Designing a binder against a PaaI family thioesterase from Zeimonas

The most distinctive residue of this site is a tryptophan in the target's first strand, a broad aromatic surface near the chain's start. The target is a PaaI family thioesterase from Zeimonas; enzymes of this family cleave thioester bonds.

Target sequence: MHLGALWRDLGPGRSELVLDQQPHHSNSLEMAHGGVVMTLLDVAMARAGSTLAEPERGERSVLITIEMKTTFMAPATGKIRAEGRVLRRTSSMAFCEADLFDGHGHLSARASGTFRYLKQRRQ

Starting binder, a 93-residue minibinder: DEWKEFEIKIVEDDKGELVFEGGEDPDLTFRLALYFLAQAYSRKSGGGSSSKEARAAVKRNKKSYSDAVNSDSSASVEDLIKEVVELIKKLLQ

The predicted pose of the binder on its target:
Amino acid sequence: MHLGALWRDLGPGRSELVLDQQPHHSNSLEMAHGGVVMTLLDVAMARAGSTLAEPERGERSVLITIEMKTTFMAPATGKIRAEGRVLRRTSSMAFCEADLFDGHGHLSARASGTFRYLKQRRQ
Amino acid sequence: DEWKEFEIKIVEDDKGELVFEGGEDPDLTFRLALYFLAQAYSRKSGGGSSSKEARAAVKRNKKSYSDAVNSDSSASVEDLIKEVVELIKKLLQ
Repeated sequence: MHLGALWRDLGPGRSELVLDQQPHHSNSLEMAHGGVVMTLLDVAMARAGSTLAEPERGERSVLITIEMKTTFMAPATGKIRAEGRVLRRTSSMAFCEADLFDGHGHLSARASGTFRYLKQRRQ
Repeated sequence: DEWKEFEIKIVEDDKGELVFEGGEDPDLTFRLALYFLAQAYSRKSGGGSSSKEARAAVKRNKKSYSDAVNSDSSASVEDLIKEVVELIKKLLQ
């Protein structure tokens, strides 16, 4: 079982993720499973937040999800593209959104969430 | 080039156990492991109710991850990944 995805930063606080779904696993052009959609939106938001991590503050590039909400609007088929963005960063938190588009470019799902920046341990 | 690639595999180790192989970022590895968990629920159920169960399972495991990170139990992230792999194995039997 194998998962490959492409990602990139689109600038400060913005990310893009593309999942090349395996057609032979999607043996009926089936929709992306809701859990898959939720996971991709979480990754997109976390990556967007990571672009704003500040090592000079002792921050790691790892964020944890405090809370997220996903709205499922339409089936997602084909090559999925998720786009994450930071709406606002506080001293320790990032408030993010992400959109997921299907292989035809239609908006299939959207998420919002709150993430927390992790600090390096002092020694 | 601007594009970067994630690659994560589920493989058998020397003992025949399923493990995740790939990615050097444990956070990313765990988040993508939840993708495989959601797929396993889809195969097990064969229907629509599997989506609700998959989302619940993903939420539970993500909360366990957050709790482990908050309690400074960094060694337990790999244990959580192993637990997800075992759950996937049970679902695919």

That tryptophan is Trp7. Around it the target offers a strand edge (Met1 to Asp9), nonpolar patches (Val36, Met38, Val43, Ile64) and charged residues (Asp20, Glu30, Asp42, Arg47, Arg60). In the starting model, the binder's first strand pairs with that edge through backbone hydrogen bonds, while its first two helices cover the rest. Binder Arg31 forms a salt bridge with target Asp42.

Every structure and verdict here is computed: each verdict condenses how a structure prediction model sees the interface, and none is a laboratory measurement. Each round starts from the best design so far.

Round 1. The mutation is phenylalanine in place of Leu32, on the binder's first helix. Leu32 rests against target Leu3 and Val43. After this mutation, the binder is predicted to hold on to the target more tightly than the starting design does, so Phe32 is carried forward. Phe32 meets target Ala5, Trp7, Leu17 and Val43. The strand also slides: Ile8 now bonds to the backbone of Ala5 instead of Leu3. A likely reason is that the larger aromatic ring covers more nonpolar surface.

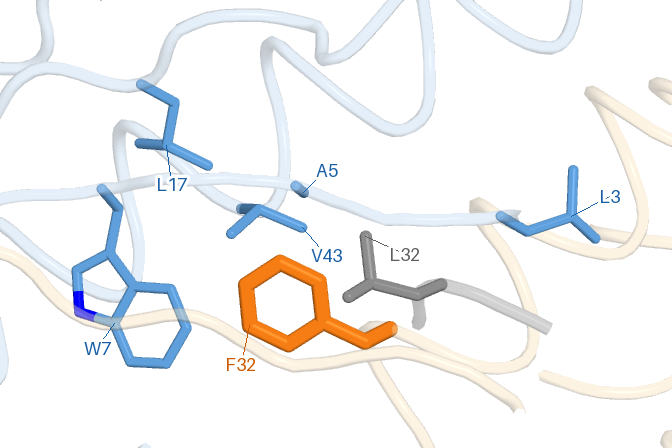
Leucine to phenylalanine at binder position 32, with target Leu3, Ala5, Trp7, Leu17 and Val43; old side chain gray, new one orange, target residues blue. In every panel, a dashed line is a polar contact in that particular model; some don't hold up in repeat predictions, and the text doesn't count them.

Round 2. The mutation is alanine in place of Tyr35, on the same helix. Tyr35 lies against target Leu19, Thr39 and Leu40. The change is predicted to be neutral for binding, and the best design so far keeps Tyr35. Ala35 retains only Thr39. The lost contacts would suggest a cost, so they don't explain the level result.

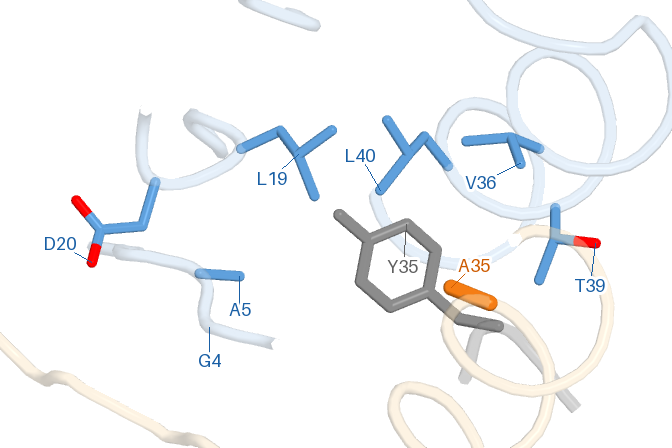
Tyrosine to alanine at binder position 35, with target Gly4, Ala5, Leu19, Asp20, Val36, Thr39 and Leu40.

Round 3. The mutation is phenylalanine in place of Val58, on the binder's second helix. Val58 sits against target Met38 and Thr39. If you make this mutation, predicted binding to the target goes down, and Val58 stays. Phe58 has no steady contact with the target, and the strand slides back to its starting pairing. Perhaps the larger ring is too bulky for the space that valine fills.

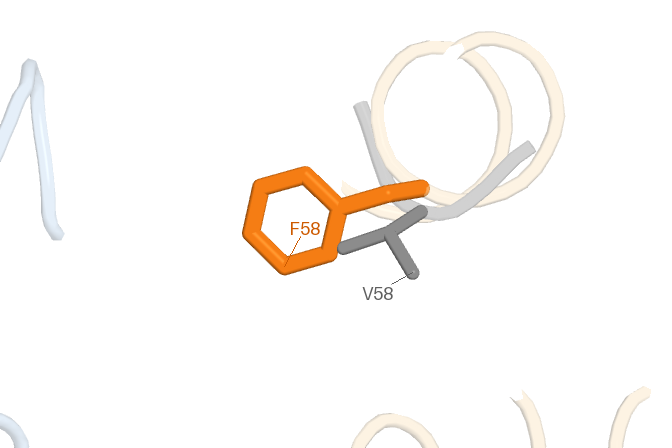
Valine to phenylalanine at binder position 58, the old binder laid onto the new pose; no target residue is close enough to be drawn.

Round 4. The mutation is glutamate in place of Asp25, in a binder loop. Asp25 forms a salt bridge with target Arg60. Summary: glutamate in place of Asp25 and predicted binding to the target. Direction: none. The best design so far is unchanged. Glu25 leaves Arg60 and rests against Val62 instead. One contact may offset the other, though the model doesn't prove it.

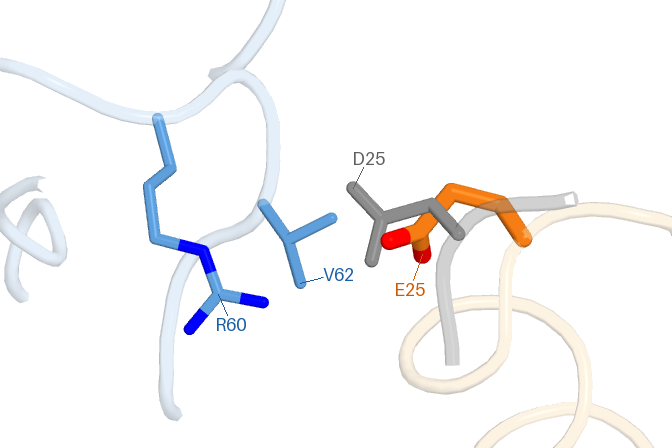
Aspartate to glutamate at binder position 25, with target Arg60 and Val62.

Round 5. Two mutations come together: serine in place of Asp1 and glutamine in place of Phe6. Asp1 has no steady contact; Phe6, on the first strand, shares a backbone hydrogen bond with target Trp7 and lies against it. Once this variant is considered, binding is expected to increase relative to the best design so far, and both mutations are carried forward. Gln6 keeps both contacts with Trp7, and Ser1 still touches nothing steadily. The contacts at these positions don't explain the gain, and the pair can't be separated here.

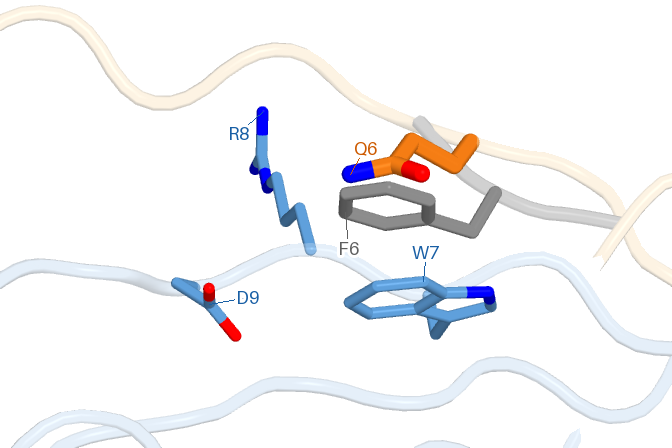
Phenylalanine to glutamine at binder position 6, with target Trp7, Arg8 and Asp9.

Round 6. Four mutations come together: alanine in place of Ile10, asparagine in place of Arg43, arginine in place of Ser50 and glutamate in place of Arg55. Ile10 has a backbone hydrogen bond with target Leu3; the Arg43 side chain bonds to the backbone of His2 and touches Leu3; Ser50 lies near His33; Arg55 covers Met38 and Phe72. After these mutations, the binder is predicted to hold on far more loosely than the best design so far, and all four are dropped. Ala10 only grazes Met1, Asn43 and Arg50 make no steady contact, and Glu55 keeps Met38 alone. Shorter side chains at 10 and 43 plausibly reach less of the target, but no single mutation can be blamed.

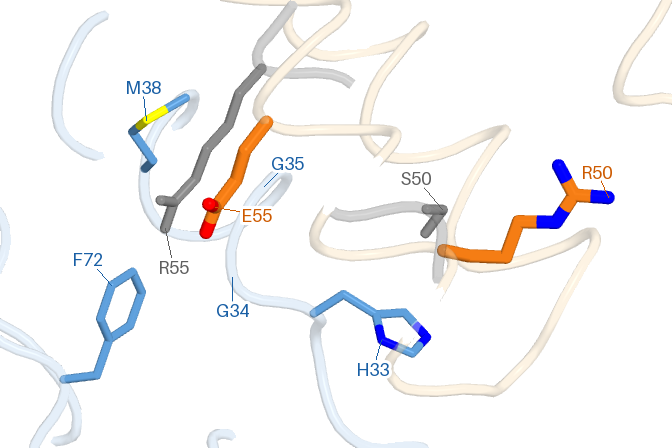
Arginine to glutamate at binder position 55 and serine to arginine at 50, with target His33, Gly34, Gly35, Met38 and Phe72.

Round 7. Two mutations: isoleucine in place of Gln6 and serine in place of Lys62. Gln6 bonds through its backbone to target Trp7 and rests on it; Lys62, on the second helix, forms a salt bridge with Asp42. The combined change is predicted to hurt binding, and neither mutation is kept. Ile6 still touches Trp7, but its backbone now pairs with Ala5 as the strand slides. Ser62 has no steady contact, probably because it is too short, though the two effects remain mixed.

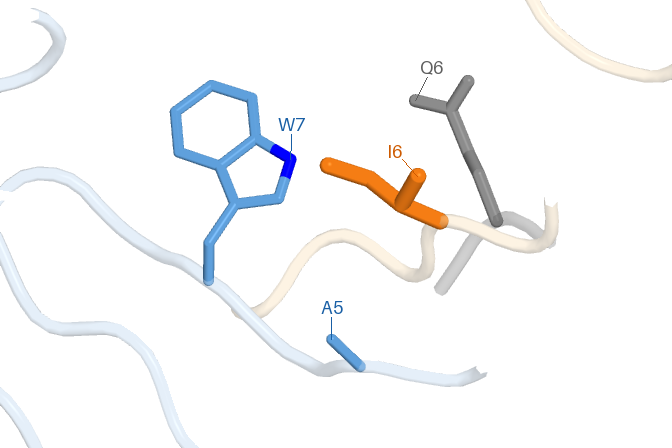
Glutamine to isoleucine at binder position 6, the old binder laid onto the new pose, with target Ala5 and Trp7.

Round 8. The mutation is leucine in place of Gln6, this time alone. The glutamine has the same Trp7 contacts as before. If you make this mutation, predicted binding to the target goes down by a large margin, and Gln6 stays. Leu6 pairs with the backbone of Ala5 and lies against both Ala5 and Trp7, so the loss comes despite added nonpolar contact. Perhaps this strand position favors a polar side chain.

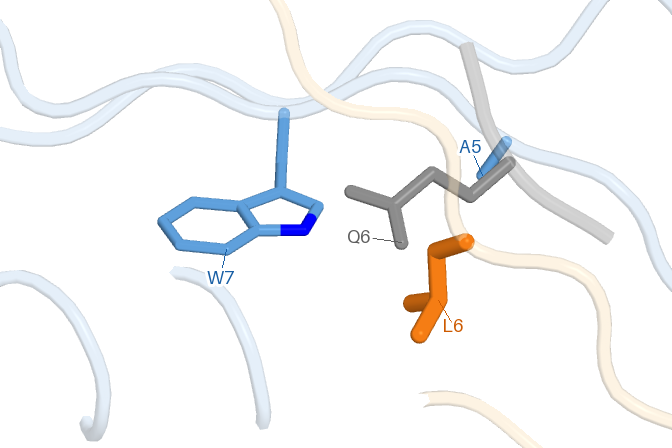
Glutamine to leucine at binder position 6, the old binder laid onto the new pose, with target Ala5 and Trp7.

Round 9. The mutation is glutamate in place of Asp27, on the first helix. Asp27 forms a salt bridge with target Arg60 and touches Val62. Summary: glutamate in place of Asp27 and predicted binding to the target. Direction: downward, and strongly. Asp27 stays. Glu27 keeps both contacts, while binder Leu28, Phe36 and Ala38 each lose one elsewhere. The charge is the same, and the local contacts don't explain so large a drop.

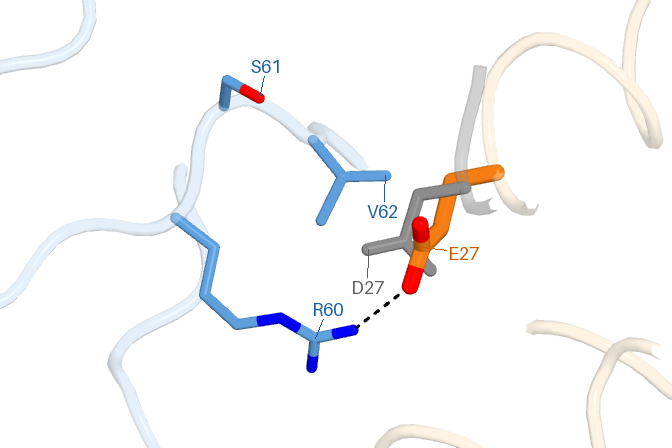
Aspartate to glutamate at binder position 27, with target Arg60, Ser61 and Val62.

Round 10. The mutation is arginine in place of Glu5, on the first strand. Glu5 touches target Leu6 and Arg8. Once this variant is considered, binding is expected to decrease relative to the best design so far, and Glu5 stays. Arg5 keeps Leu6 and gains a salt bridge with Asp20, but loses Arg8. Placing a positive charge near Arg8 may offset the new attraction.

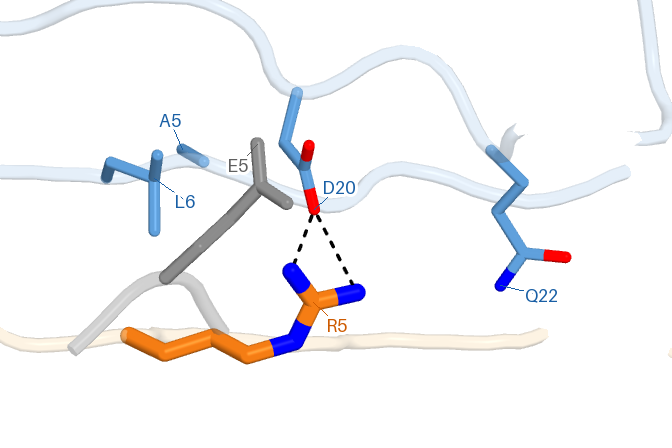
Glutamate to arginine at binder position 5, the old binder laid onto the new pose, with target Ala5, Leu6, Asp20 and Gln22.

Round 11. Two mutations: aspartate in place of Lys9 and alanine in place of Val69. Lys9 only brushes target Leu3 and Gly4; Val69, on the second helix, lies against Leu118. After these mutations, the binder is predicted to hold on more loosely than the best design so far does, and both are dropped. Asp9 gains hydrogen bonds to His2 and to the backbone of Leu3, and Ala69 still meets Leu118. The strand slides again. Alanine offers less nonpolar surface, which may contribute, but the pair isn't separated.

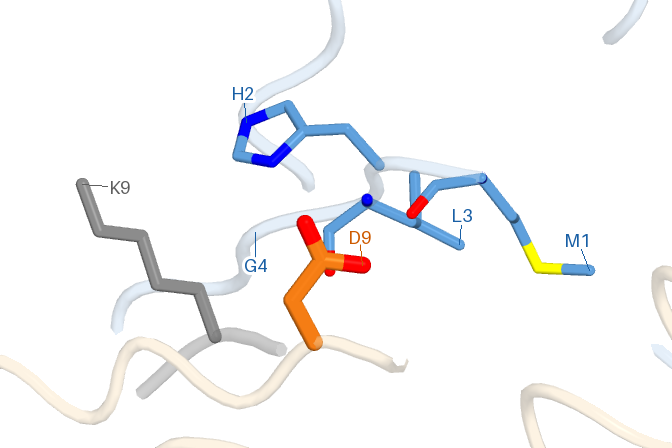
Lysine to aspartate at binder position 9, with target Met1, His2, Leu3 and Gly4.

Round 12. The mutation is methionine in place of Gln39, on the first helix. Gln39 touches target Leu3 and Val36. The change is predicted to hurt binding, and Gln39 stays. Met39 keeps Val36 but loses Leu3, which may be part of the cost; several nearby contacts disappear too.

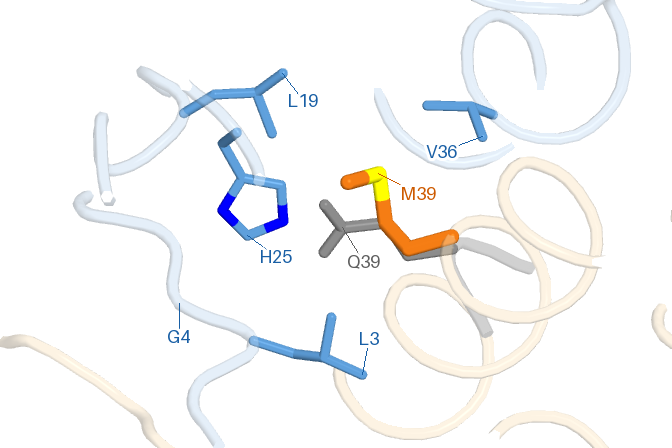
Glutamine to methionine at binder position 39, with target Leu3, Gly4, Leu19, His25 and Val36.

Round 13. The mutation is threonine in place of Glu7, on the first strand. Glu7 rests on target Leu6, with its negative charge close to that of Asp20. If you make this mutation, predicted binding to the target goes down, and Glu7 stays. Thr7 makes no steady contact. Relieving the like charges doesn't pay here, perhaps because the smaller side chain gives up Leu6.

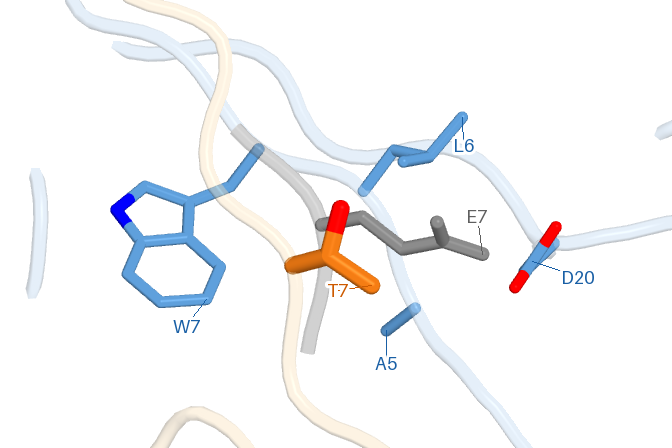
Glutamate to threonine at binder position 7, with target Ala5, Leu6, Trp7 and Asp20.

Round 14. Four mutations: arginine in place of Glu7, alanine in place of Phe36, valine in place of Gln39 and isoleucine in place of Val69. Glu7 sits on target Leu6 near Asp20; Phe36 covers Leu3, Gly4 and Ala5; Gln39 touches Leu3 and Val36; Val69 meets Leu118. Summary: these four mutations and predicted binding to the target. Direction: upward. All four are carried forward. Arg7 forms a salt bridge with Asp20, Ala36 makes only light contact, Val39 keeps Leu3 and Ile69 keeps Leu118. Opposite charges at Arg7 and Asp20 may help, but the credit belongs to the group.

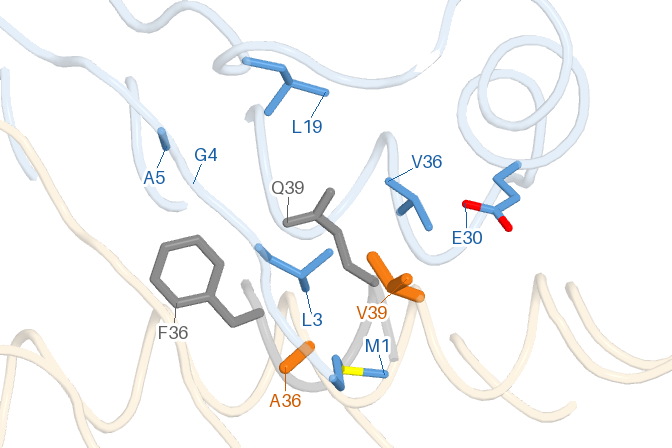
Glutamine to valine at binder position 39 and phenylalanine to alanine at 36, with target Met1, Leu3, Gly4, Ala5, Leu19, Glu30 and Val36.

Round 15. Two mutations: methionine in place of Ala36 and arginine in place of Lys62. Ala36 lightly meets target Met1 and Leu3; Lys62 forms a salt bridge with Asp42 and touches Thr65. Once this variant is considered, binding is expected to decrease sharply relative to the best design so far, and both are dropped. Met36 rests more firmly on Met1 and Leu3, and Arg62 keeps both of lysine's contacts. Asp27 loses its salt bridge with Arg60, a possible part of the cost, but which mutation is responsible stays open.

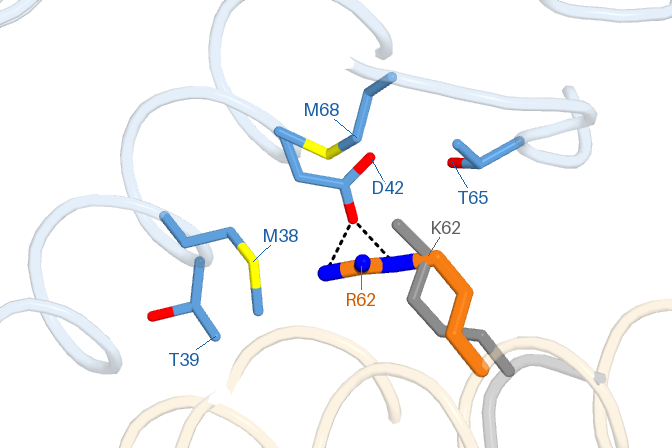
Lysine to arginine at binder position 62, with target Met38, Thr39, Asp42, Thr65 and Met68.

Round 16. The mutation is aspartate in place of Tyr65, on the second helix. Tyr65 lies against target Ile64. After this mutation, the binder is predicted to hold on far more loosely than the best design so far, and Tyr65 stays. The model can no longer place the binder with confidence, so no new contacts can be read. A negative charge is a poor match for nonpolar Ile64, which is a plausible reason.

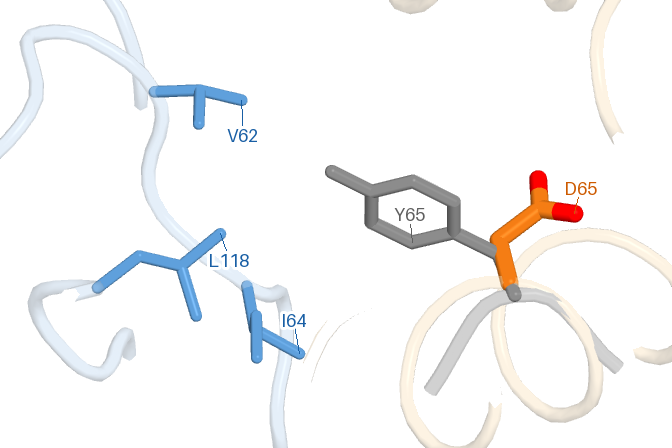
Tyrosine to aspartate at binder position 65, with target Val62, Ile64 and Leu118.

Round 17. The mutation is glutamine in place of Lys62. Lys62 again holds target Asp42 by a salt bridge and touches Thr65. The change is predicted to help binding, and Gln62 is carried forward. It keeps Thr65 but gives up the salt bridge. Since binder Arg31 also pairs with Asp42, a second positive charge may be unnecessary.

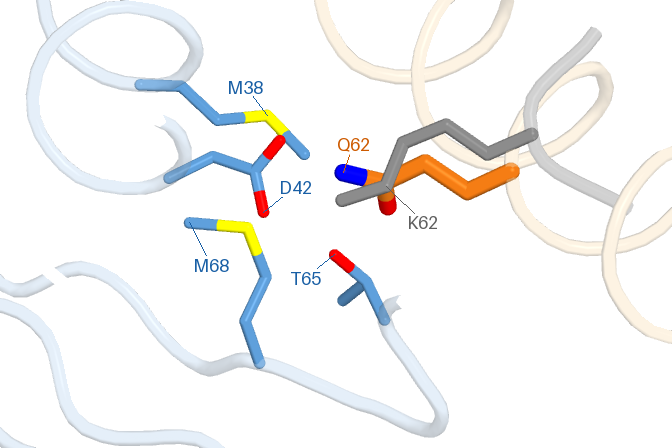
Lysine to glutamine at binder position 62, with target Met38, Asp42, Thr65 and Met68.

The design from round 17 is the overall best, predicted to be far better than the start.

Final binder: SEWKEQRIKIVEDDKGELVFEGGEDPDLTFRFALYALAVAYSRKSGGGSSSKEARAAVKRNQKSYSDAINSDSSASVEDLIKEVVELIKKLLQ

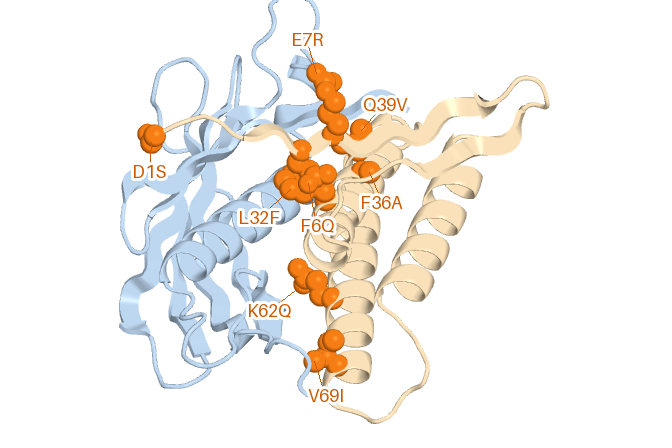
The whole final complex, target pale blue and binder pale orange, with side chains that differ from the start as orange spheres.

What does this target want from a binder? The predictions favor a first strand that pairs with the target's Met1 to Trp7 edge. In the final model its pairing is again that of the starting design, although round 1 improved with the strand shifted, so the pairing alone doesn't decide the outcome. At position 6, glutamine is favored over leucine, and probably over isoleucine. Glu5 is better left alone, even though arginine there reaches Asp20. Arg7 arrived in a successful group, but its salt bridge is absent from the final model, so its value remains uncertain.

On the first helix, phenylalanine at 32 is favored against Ala5 and Val43, and Asp27 suits Arg60 better than the longer glutamate. Position 39 does better with glutamine than methionine; valine succeeded only within a group. A small residue at 36 looks promising, but was never tested alone.

On the second helix, keep valine at 58 near Met38 and a nonpolar aromatic surface at 65 near Ile64. Position 62 favors glutamine, long enough to reach Thr65, while Arg31 answers Asp42. Avoid a bulky ring at 58, an acid at 65 and greasy side chains at 6. Above all, don't judge a mutation by its new contacts alone: several gained them and were still predicted to bind less well.